# Designing a minibinder against an Actinomycetes regulatory protein

The target is a regulatory protein from Actinomycetes.

Target sequence: MKSSRDRTWSVGEVAERFDLPTNVLRHWESVGLLRPERDSAGRRRYAHDDIARVAAIQRNKDAGMTLDQIGVLLDADSPERHAVLQAHLDDLDRRMEQMRISREMTEHAFNCKAHDISACPRFQQHVSDLMAAFE

Starting binder sequence: NFVEEIKATVVDIYEDISDFLYDLRYRMKKFFKALGDPELMKKVAAAIKKLIDDLKEAHDELMKKLNELEEALNN

Structure prediction before any mutation:
């Protein structure tokens, strides 16, 4: 039985499914990320592969990729694909380090008995280290 | 031909109105969710969904009539 794979949806139905406004899907079409077929009346119809593509675009946008990068990633024949993936991995590593530092500072503030972070010994040591770098 | 141009225009207008109603529904659901009124959210979302469904029915009937007109003109 393949009836669910043969079904198509309108732009509005897909947008609702993904909790998006329709103008987002129309924009992705205009920049070449989506190309839904037209039925015999000329209406846009999203098939199973179009739904999978919308999900892939959304996931990669949520991961911080630009639409241009997503376009390169989704083109299986693009010679720039590995370079885009490597650049994204590097950006993710940088952001993870920033988040690790932010988590550490928050944890110290949460555990600090002084309610003023300026009185926290770990923060005071950080400030001291910064002042030494000024000379 | 002229009937094909009319049908294409009708489809474009239908898709724009349908998109508007879906976007209105999306905005209304977000608005009433933020207000914390799930009963009004449900009523408004259902009313707009009925409009979307009624618009589709009317559009399908219009397209059927245009196809019948096109066939009649070719005979």
């Amino acid at each position: 039985m393949k009836s669910s794979r043969d079904r198509t949806w309108s732009v509005g139905e897909v947008a609702e499914r993904f909790d998006l406004p329709t103008n987002v899907l129309r924009h992705w079409e205009s920049v070449g990320l989506l190309r839904p077929e037209r039925d015999s009346a000329g209406r846009r119809r999203y098939a199973h592969d179009d739904i999978a593509r919308v999900a892939a675009i959304q996931r990669n946008k949520d991961a911080g990729m630009t639409l241009d990068q997503i376009g390169v990633l989704l083109d299986a024949d693009s010679p720039e694909r590995h370079a885009v993936l490597q650049a994204h991995l590097d950006d993710l590593d940088r952001r993870m380090e920033q988040m690790r530092i932010s988590r550490e500072m928050t944890e110290h503030a949460f555990n600090c008995k002084a309610h003023d972070i300026s009185a926290c010994p770990r923060f005071q040591q950080h400030v001291s280290d910064l002042m030494a770098a000024f000379e | 031909n002229f009937v094909e141009e009319i049908k294409a225009t009708v489809v474009d207008i239908y898709e724009d109105i349908s998109d508007f109603l879906y976007d209105l529904r999306y905005r209304m659901k977000k608005f009433f969710k933020a207000l914390g009124d799930p009963e009004l959210m449900k009523k408004v979302a259902a009313a707009i969904k009925k409009l979307i469904d009624d618009l589709k029915e009317a559009h399908d009937e219009l397209m059927k009539k245009l196809n019948e007109l096109e066939e009649a003109l070719n005979n």

Every structure and effect on binding below is a computed prediction, plausible perhaps, but not measured.

## 1. Tyr22Trp

Substituting Tyr22Trp in the binder's first helix is predicted to leave binding about the same. Tyrosine rests against the target's helical Gly12 and Glu16, and the larger tryptophan also reaches Glu13. Changes elsewhere may offset that gain: binder Val11 loses touch with target Arg43, while binder Lys56 approaches that like-charged arginine. The starting sequence remains the running best.

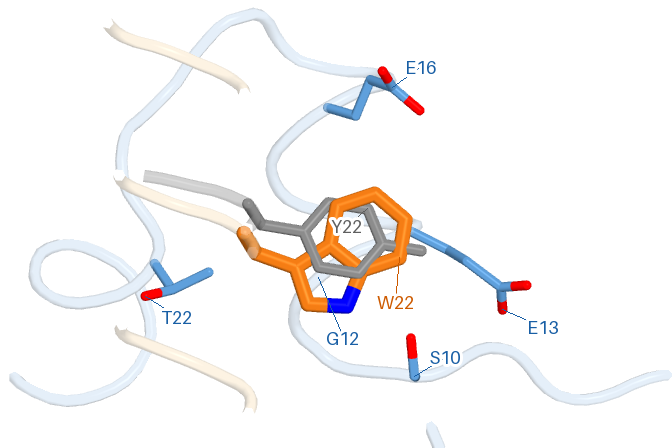
Tyr22Trp near target Gly12, Glu13 and Glu16, with the old side chain gray, the new one orange and target residues blue. Only one of the repeated predictions is pictured each time, with dashes for its possible hydrogen bonds; the description keeps to bonds found in a majority of the models.

## 2. Val11Leu and Tyr22Ile

Together, Val11Leu and Tyr22Ile are predicted to impair binding severely. In the running best, the valine sits against target Ala41 and Arg43, and the tyrosine covers target Gly12 and Glu16. The new design cannot be placed reliably on the target, so neither substitution can be singled out, and both are dropped.

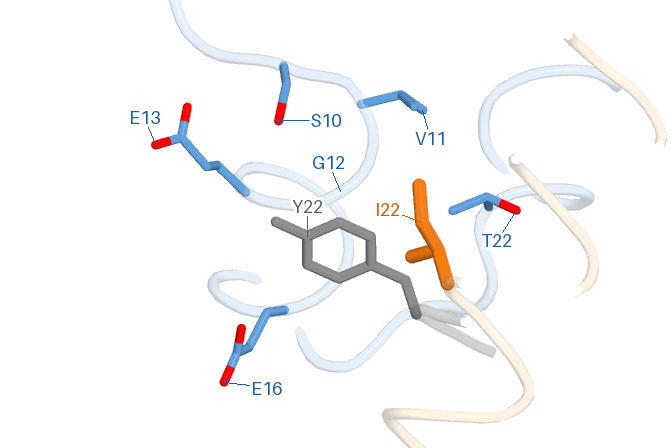
Tyr22Ile beside target Gly12, Glu16 and Thr22.

## 3. Glu15Gln and Tyr26Trp

Pairing Glu15Gln with Tyr26Trp greatly impairs predicted binding, and neither is kept. Binder Glu15 forms salt bridges with target Arg38 and Arg44, while binder Tyr26 lies along the target loop from Asp19 to Pro21. Neutral glutamine cannot make those bridges, which is a possible cause, but no dependable complex emerges and the two effects are entangled.

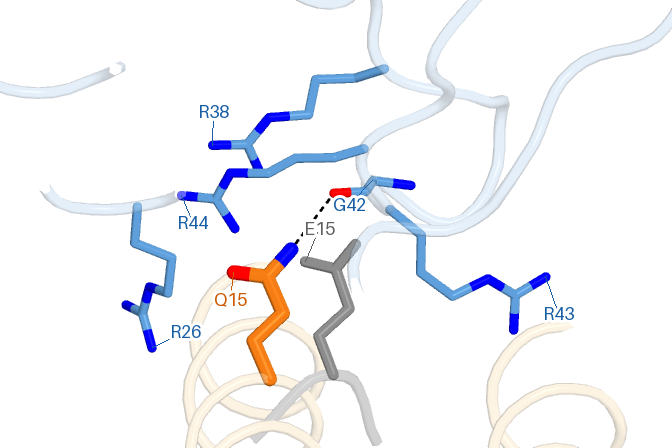
Glu15Gln near target Arg38, Arg43 and Arg44.

## 4. Arg27Tyr

Arg27Tyr, in the first helix, is predicted to improve binding. The arginine has no lasting contact with the target, whereas the tyrosine settles against Pro21 in the target's loop. Aromatic rings often pair well with proline rings, which probably explains the gain. This design becomes the running best.

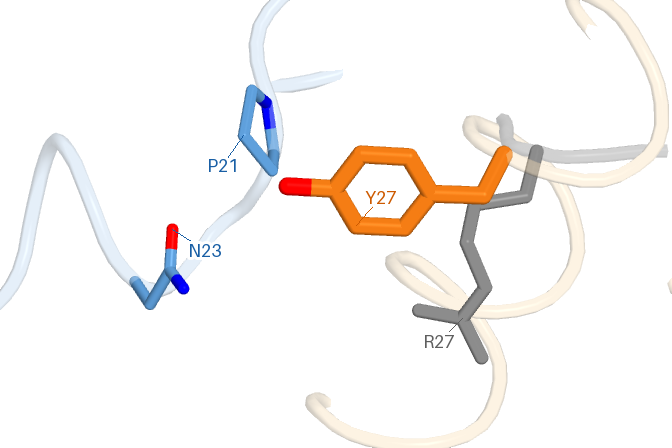
Arg27Tyr beside target Pro21 and Asn23.

## 5. Tyr22Ile

Added to the new running best, Tyr22Ile is predicted to impair binding. Isoleucine keeps the tyrosine's contact with target Gly12 and adds target Thr22, but binder Val11 and Glu15 slip away from target Arg43. A flat ring may fit over the glycine better than a branched side chain does. Tyrosine stays.

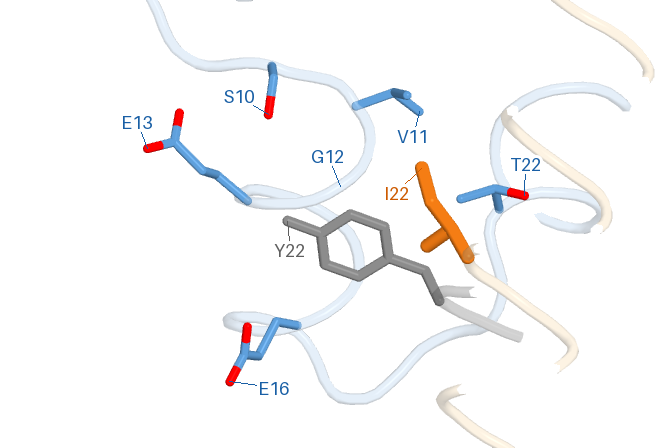
Tyr22Ile with target Gly12, Glu13, Glu16 and Thr22.

## 6. Asp16Glu

Predicted binding is essentially unchanged by Asp16Glu. Either acid at this first-helix position forms a salt bridge with target Arg26, suggesting that the flexible arginine accommodates the extra length. The running best keeps its aspartate.

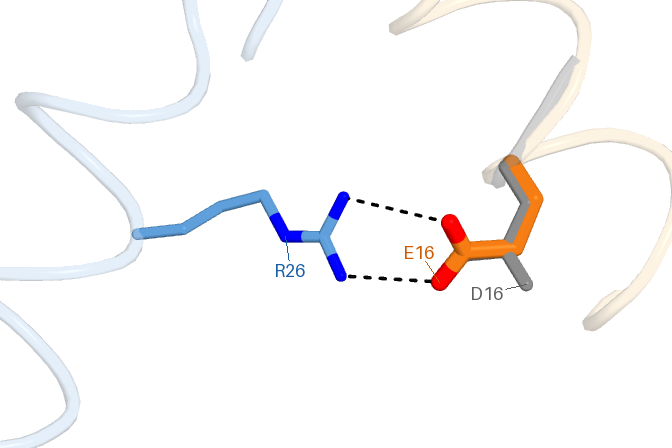
Asp16Glu next to target Arg26.

## 7. Leu51Ala

Leu51Ala, in the second helix, makes no appreciable difference to predicted binding. Neither side chain holds a steady contact with the target, so trimming the leucine presumably costs the interface little. The substitution is not carried forward.

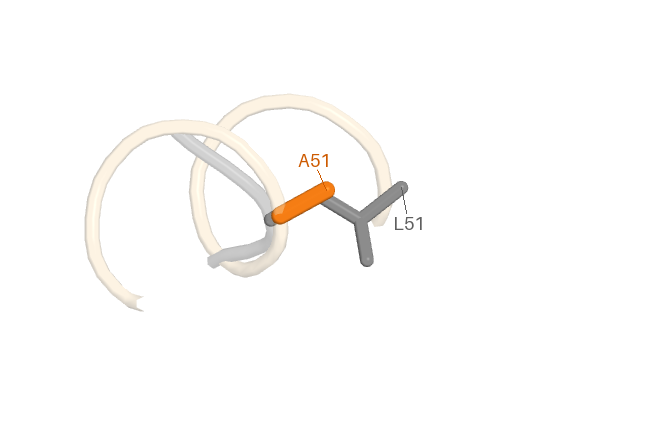
Leu51Ala, with no target residue near enough to draw.

## 8. Glu15Asp

Glu15Asp is predicted to impair binding sharply. The glutamate bridges to target Arg38 and Arg44, leans on Arg43 and hydrogen bonds to the backbone of Arg44, all in the target's strands. Aspartate retains only the bridge to Arg38. Its charge is the same but it is one carbon shorter, so reach appears to matter here. Glutamate stays.

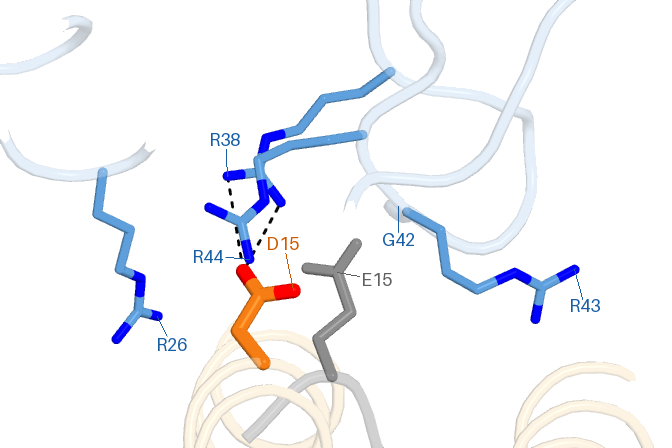
Glu15Asp among target Arg38, Arg43 and Arg44.

## 9. Asp16Pro and Asp19Pro

The design combining Asp16Pro and Asp19Pro has far weaker predicted binding and is set aside. Both binder aspartates pair with target Arg26, and binder Asp19 also touches and hydrogen bonds to target Thr22. With prolines, no trustworthy bound arrangement is found. They remove the charges and, lacking a backbone amide hydrogen, probably disrupt the first helix too.

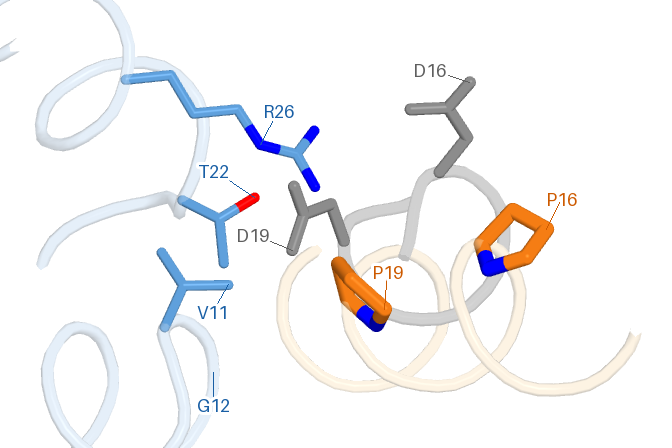
Asp16Pro and Asp19Pro near target Thr22 and Arg26.

## 10. Glu15Tyr

Glu15Tyr is expected to impair binding heavily. The glutamate's links to target Arg38 and Arg44 give way to a complex too uncertain to read. A bulky, neutral ring seems a poor replacement for an acid held by arginines, and the running best stands.

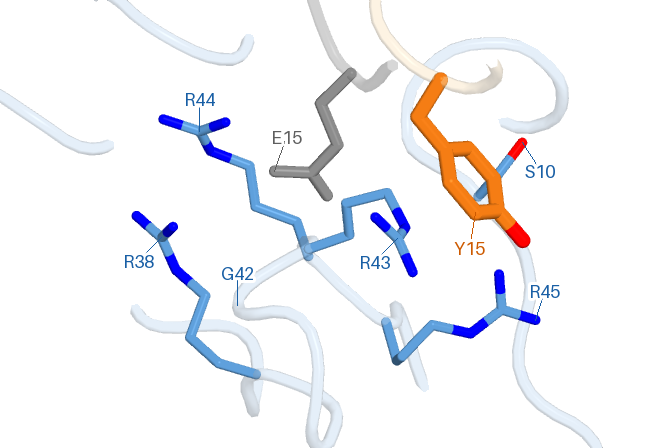
Glu15Tyr beside target Arg38, Arg43 and Arg44.

## 11. Glu15Arg and Tyr26Arg

Introducing Glu15Arg with Tyr26Arg is predicted to impair binding drastically. The first puts a positive charge where glutamate paired with target arginines, and the second removes the ring lying on the target loop. Repulsion at position 15 is a reasonable suspect, though this double substitution yields no reliable structure to check. Neither is retained.

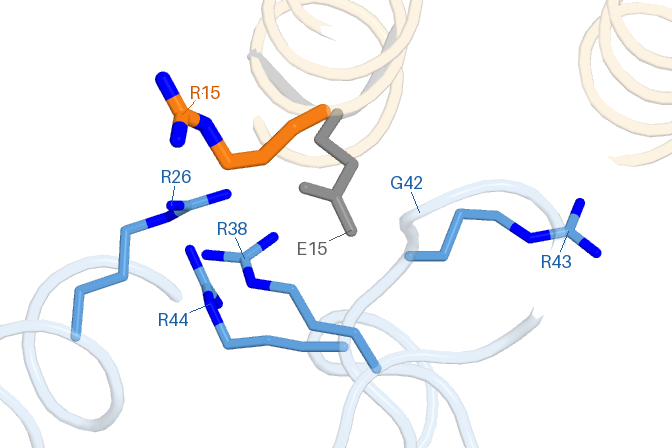
Glu15Arg near target Arg26, Arg38 and Arg44.

## 12. Tyr22Trp and Met63Tyr

Combining Tyr22Trp with Met63Tyr is predicted to improve binding. In the running best, binder Tyr22 touches only target Gly12, whereas tryptophan spreads across target Gly12, Glu13, Glu16 and Thr22. On the second helix, Met63 merely grazes target Ala41, while tyrosine rests against it.

Broader packing at both sites may explain the gain. Tryptophan alone is neutral in design 1, but that design lacks binder Tyr27, so the credit cannot be divided. Both substitutions enter the running best.

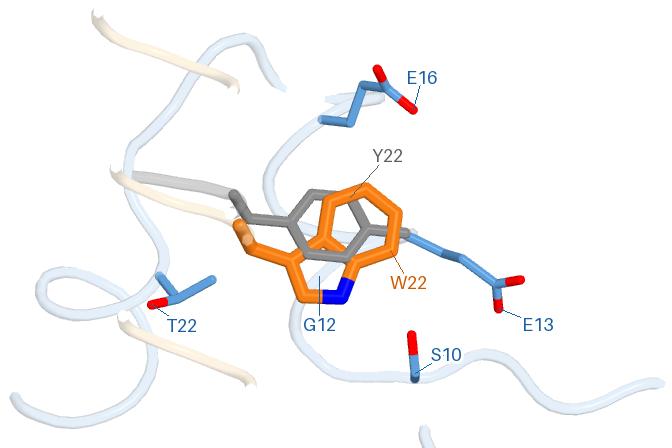
Tyr22Trp with target Gly12, Glu13, Glu16 and Thr22.

## 13. Lys29Arg

With Lys29Arg, predicted binding holds about level. Lysine and arginine each form a salt bridge from the first helix to target Glu16, so either positive group seems adequate. The running best keeps lysine.

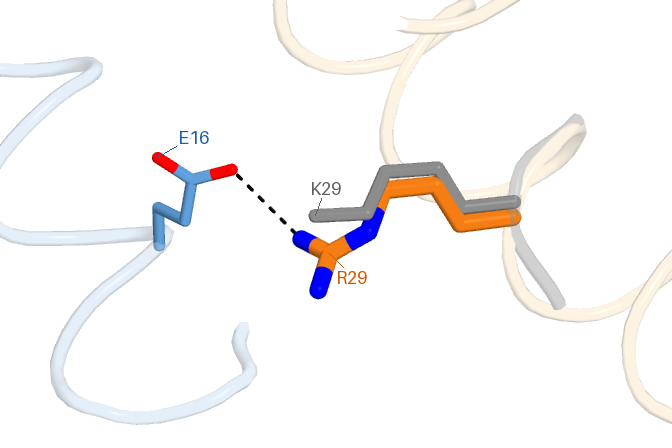
Lys29Arg next to target Glu16.

## 14. Lys30His

Lys30His has little effect on predicted binding. The lysine's salt bridge to Asp19 in the target loop becomes a hydrogen bond from histidine. Hydrogen bonds also appear from binder Asp19 and Asp23 to target Thr22 and Asn23, respectively, perhaps compensating for the lost charge pair. Lysine is retained.

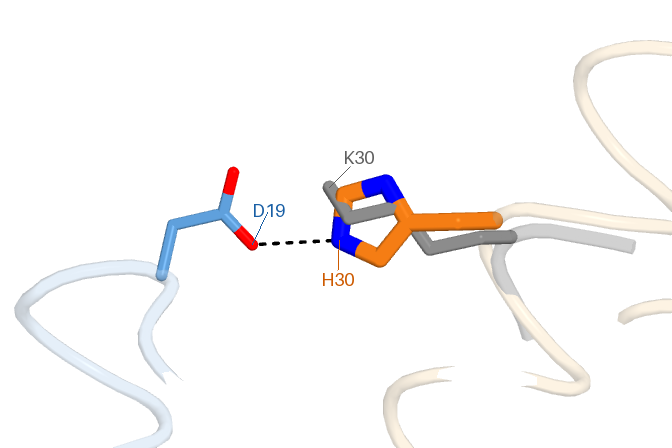
Lys30His beside target Asp19.

## 15. Asp60Thr

On the second helix, Asp60Thr is predicted neither to improve nor to impair binding noticeably. A hydrogen bond replaces the salt bridge to target Arg43, and binder Lys56 no longer rests on that arginine. A neutral polar partner appears sufficient here, but the running best keeps aspartate.

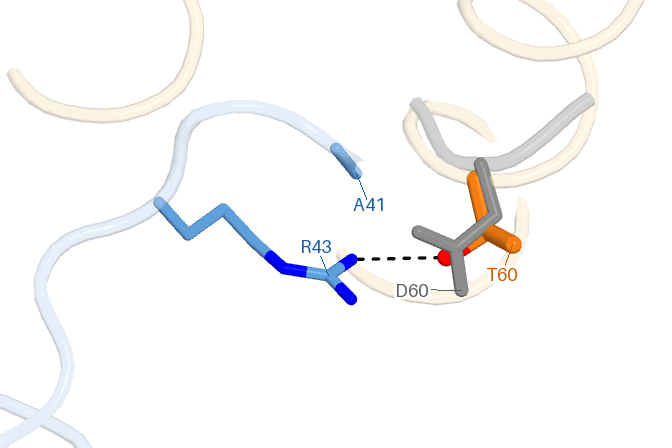
Asp60Thr near target Ala41 and Arg43.

## 16. Glu15Tyr and Tyr63His

Glu15Tyr plus Tyr63His is predicted to impair binding severely. The design gives up the acid that pairs with target Arg38 and Arg44 and the tyrosine on target Ala41, and its placement becomes uncertain. Glu15Tyr alone does similar damage in design 10, so little can be learned about the histidine. Both are discarded.

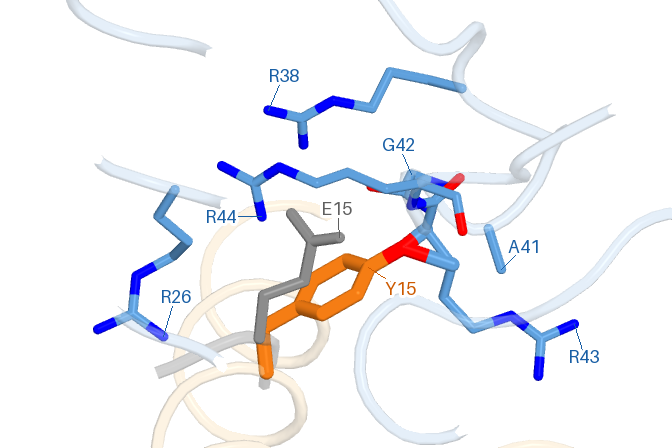
Glu15Tyr with target Arg38, Ala41, Arg43 and Arg44.

## 17. Tyr26Thr

Tyr26Thr leaves predicted binding roughly where it is. The tyrosine covers target Asp19, Leu20 and Pro21 and hydrogen bonds to that aspartate's backbone, while threonine only brushes the aspartate. Binder Trp22 also loses contact with target Thr22. The contacts do not explain why these losses cost so little. Tyrosine remains in the running best.

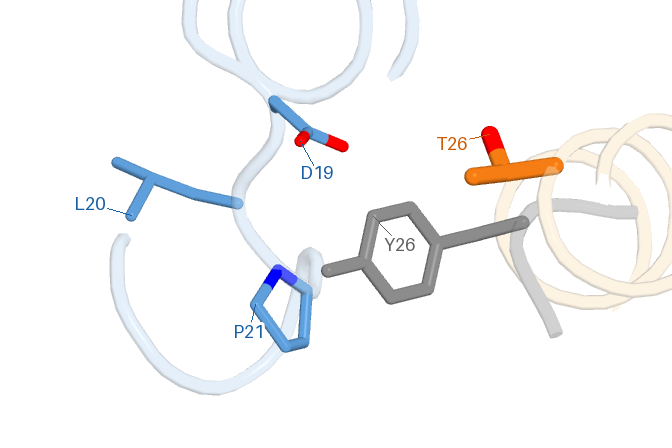
Tyr26Thr beside target Asp19, Leu20 and Pro21.

## 18. Val11Thr

Val11Thr, in the first helix, is predicted to improve binding. In the running best, valine touches only target Gly42. Threonine keeps that contact, reaches target Arg43 and hydrogen bonds to the backbone of target Ala41, although binder His59 loses its own bond to that backbone. Threonine is shaped much like valine, so its hydroxyl probably suits this exposed loop backbone better than a methyl group does. This design becomes the running best.

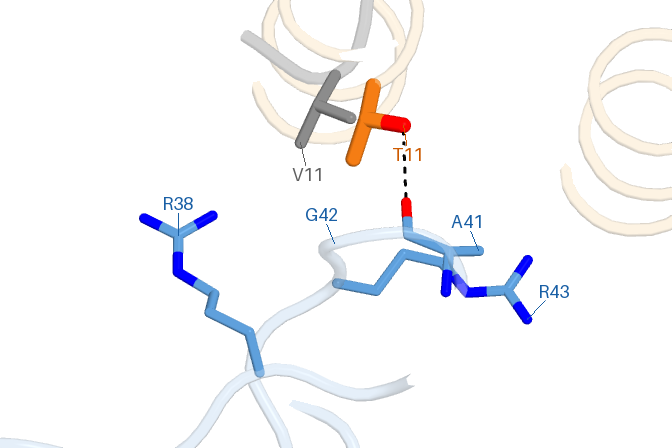
Val11Thr near target Ala41, Gly42 and Arg43.

## 19. Trp22Lys

Trp22Lys greatly impairs predicted binding. Tryptophan spans target Gly12, Glu13, Glu16 and Thr22, whereas the lysine design has no convincing placement. The nearby glutamates might seem to invite a positive charge, but a thin, flexible chain apparently cannot replace a broad ring. Tryptophan stays.

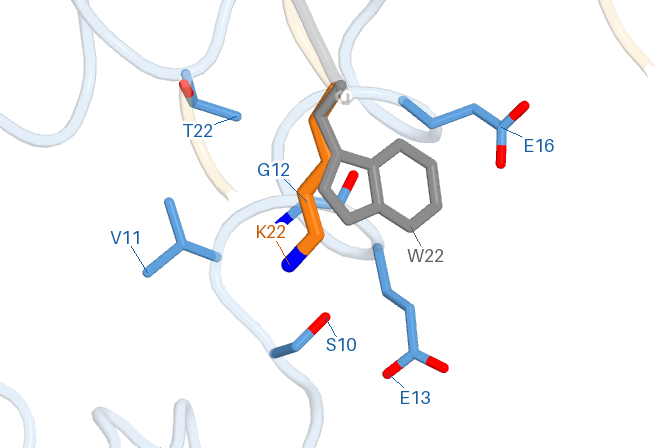
Trp22Lys laid onto the earlier design's pose, near target Gly12, Glu13, Glu16 and Thr22.

## What this target wants from a binder

The best of the series is design 18, which carries Val11Thr, Tyr22Trp, Arg27Tyr and Met63Tyr. It has a confidently modelled interface and is predicted to bind far better than the start.

Final binder sequence: NFVEEIKATVTDIYEDISDFLWDLRYYMKKFFKALGDPELMKKVAAAIKKLIDDLKEAHDELYKKLNELEEALNN

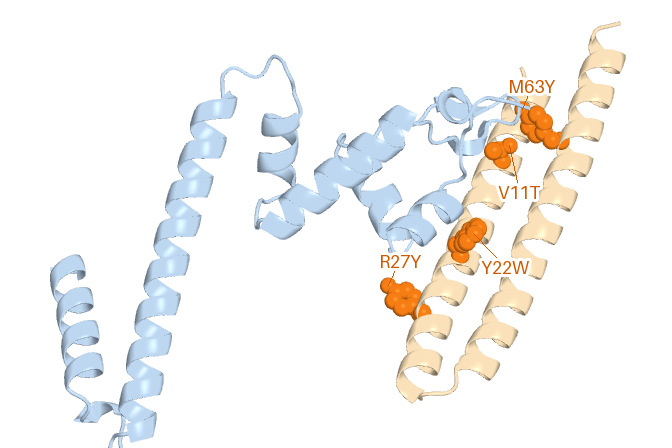
The whole final complex, with the target pale blue, the binder pale orange and side chains that differ from the start as orange spheres.

The predictions favor a binder whose first helix carries most of the interface, with the clearest demands at positions 15 and 22. Position 15 calls for glutamate, which has both the charge and the length to engage target Arg38 and Arg44. Position 22 calls for an aromatic ring, tyrosine or tryptophan, over target Gly12. Also favored are threonine at 11 for the backbone of target Ala41 and tyrosine at 27 against target Pro21. Tyrosine at 63 is supported only in combination with tryptophan at 22.

Around these positions, the modelled charges are complementary. Binder Asp16 and Asp19 meet target Arg26, binder Arg25 and Lys29 meet target Glu16, binder Lys30 meets target Asp19, and binder Asp60 meets target Arg43. The substitutions at 16, 29, 30 and 60 that preserve a salt bridge or hydrogen bond are tolerated, as are threonine at 26 and alanine at 51.

The predictions argue against shortening the binder's Glu15 or giving up its negative charge, against isoleucine or lysine at 22, and against prolines at 16 and 19 together, in the middle of the binding helix.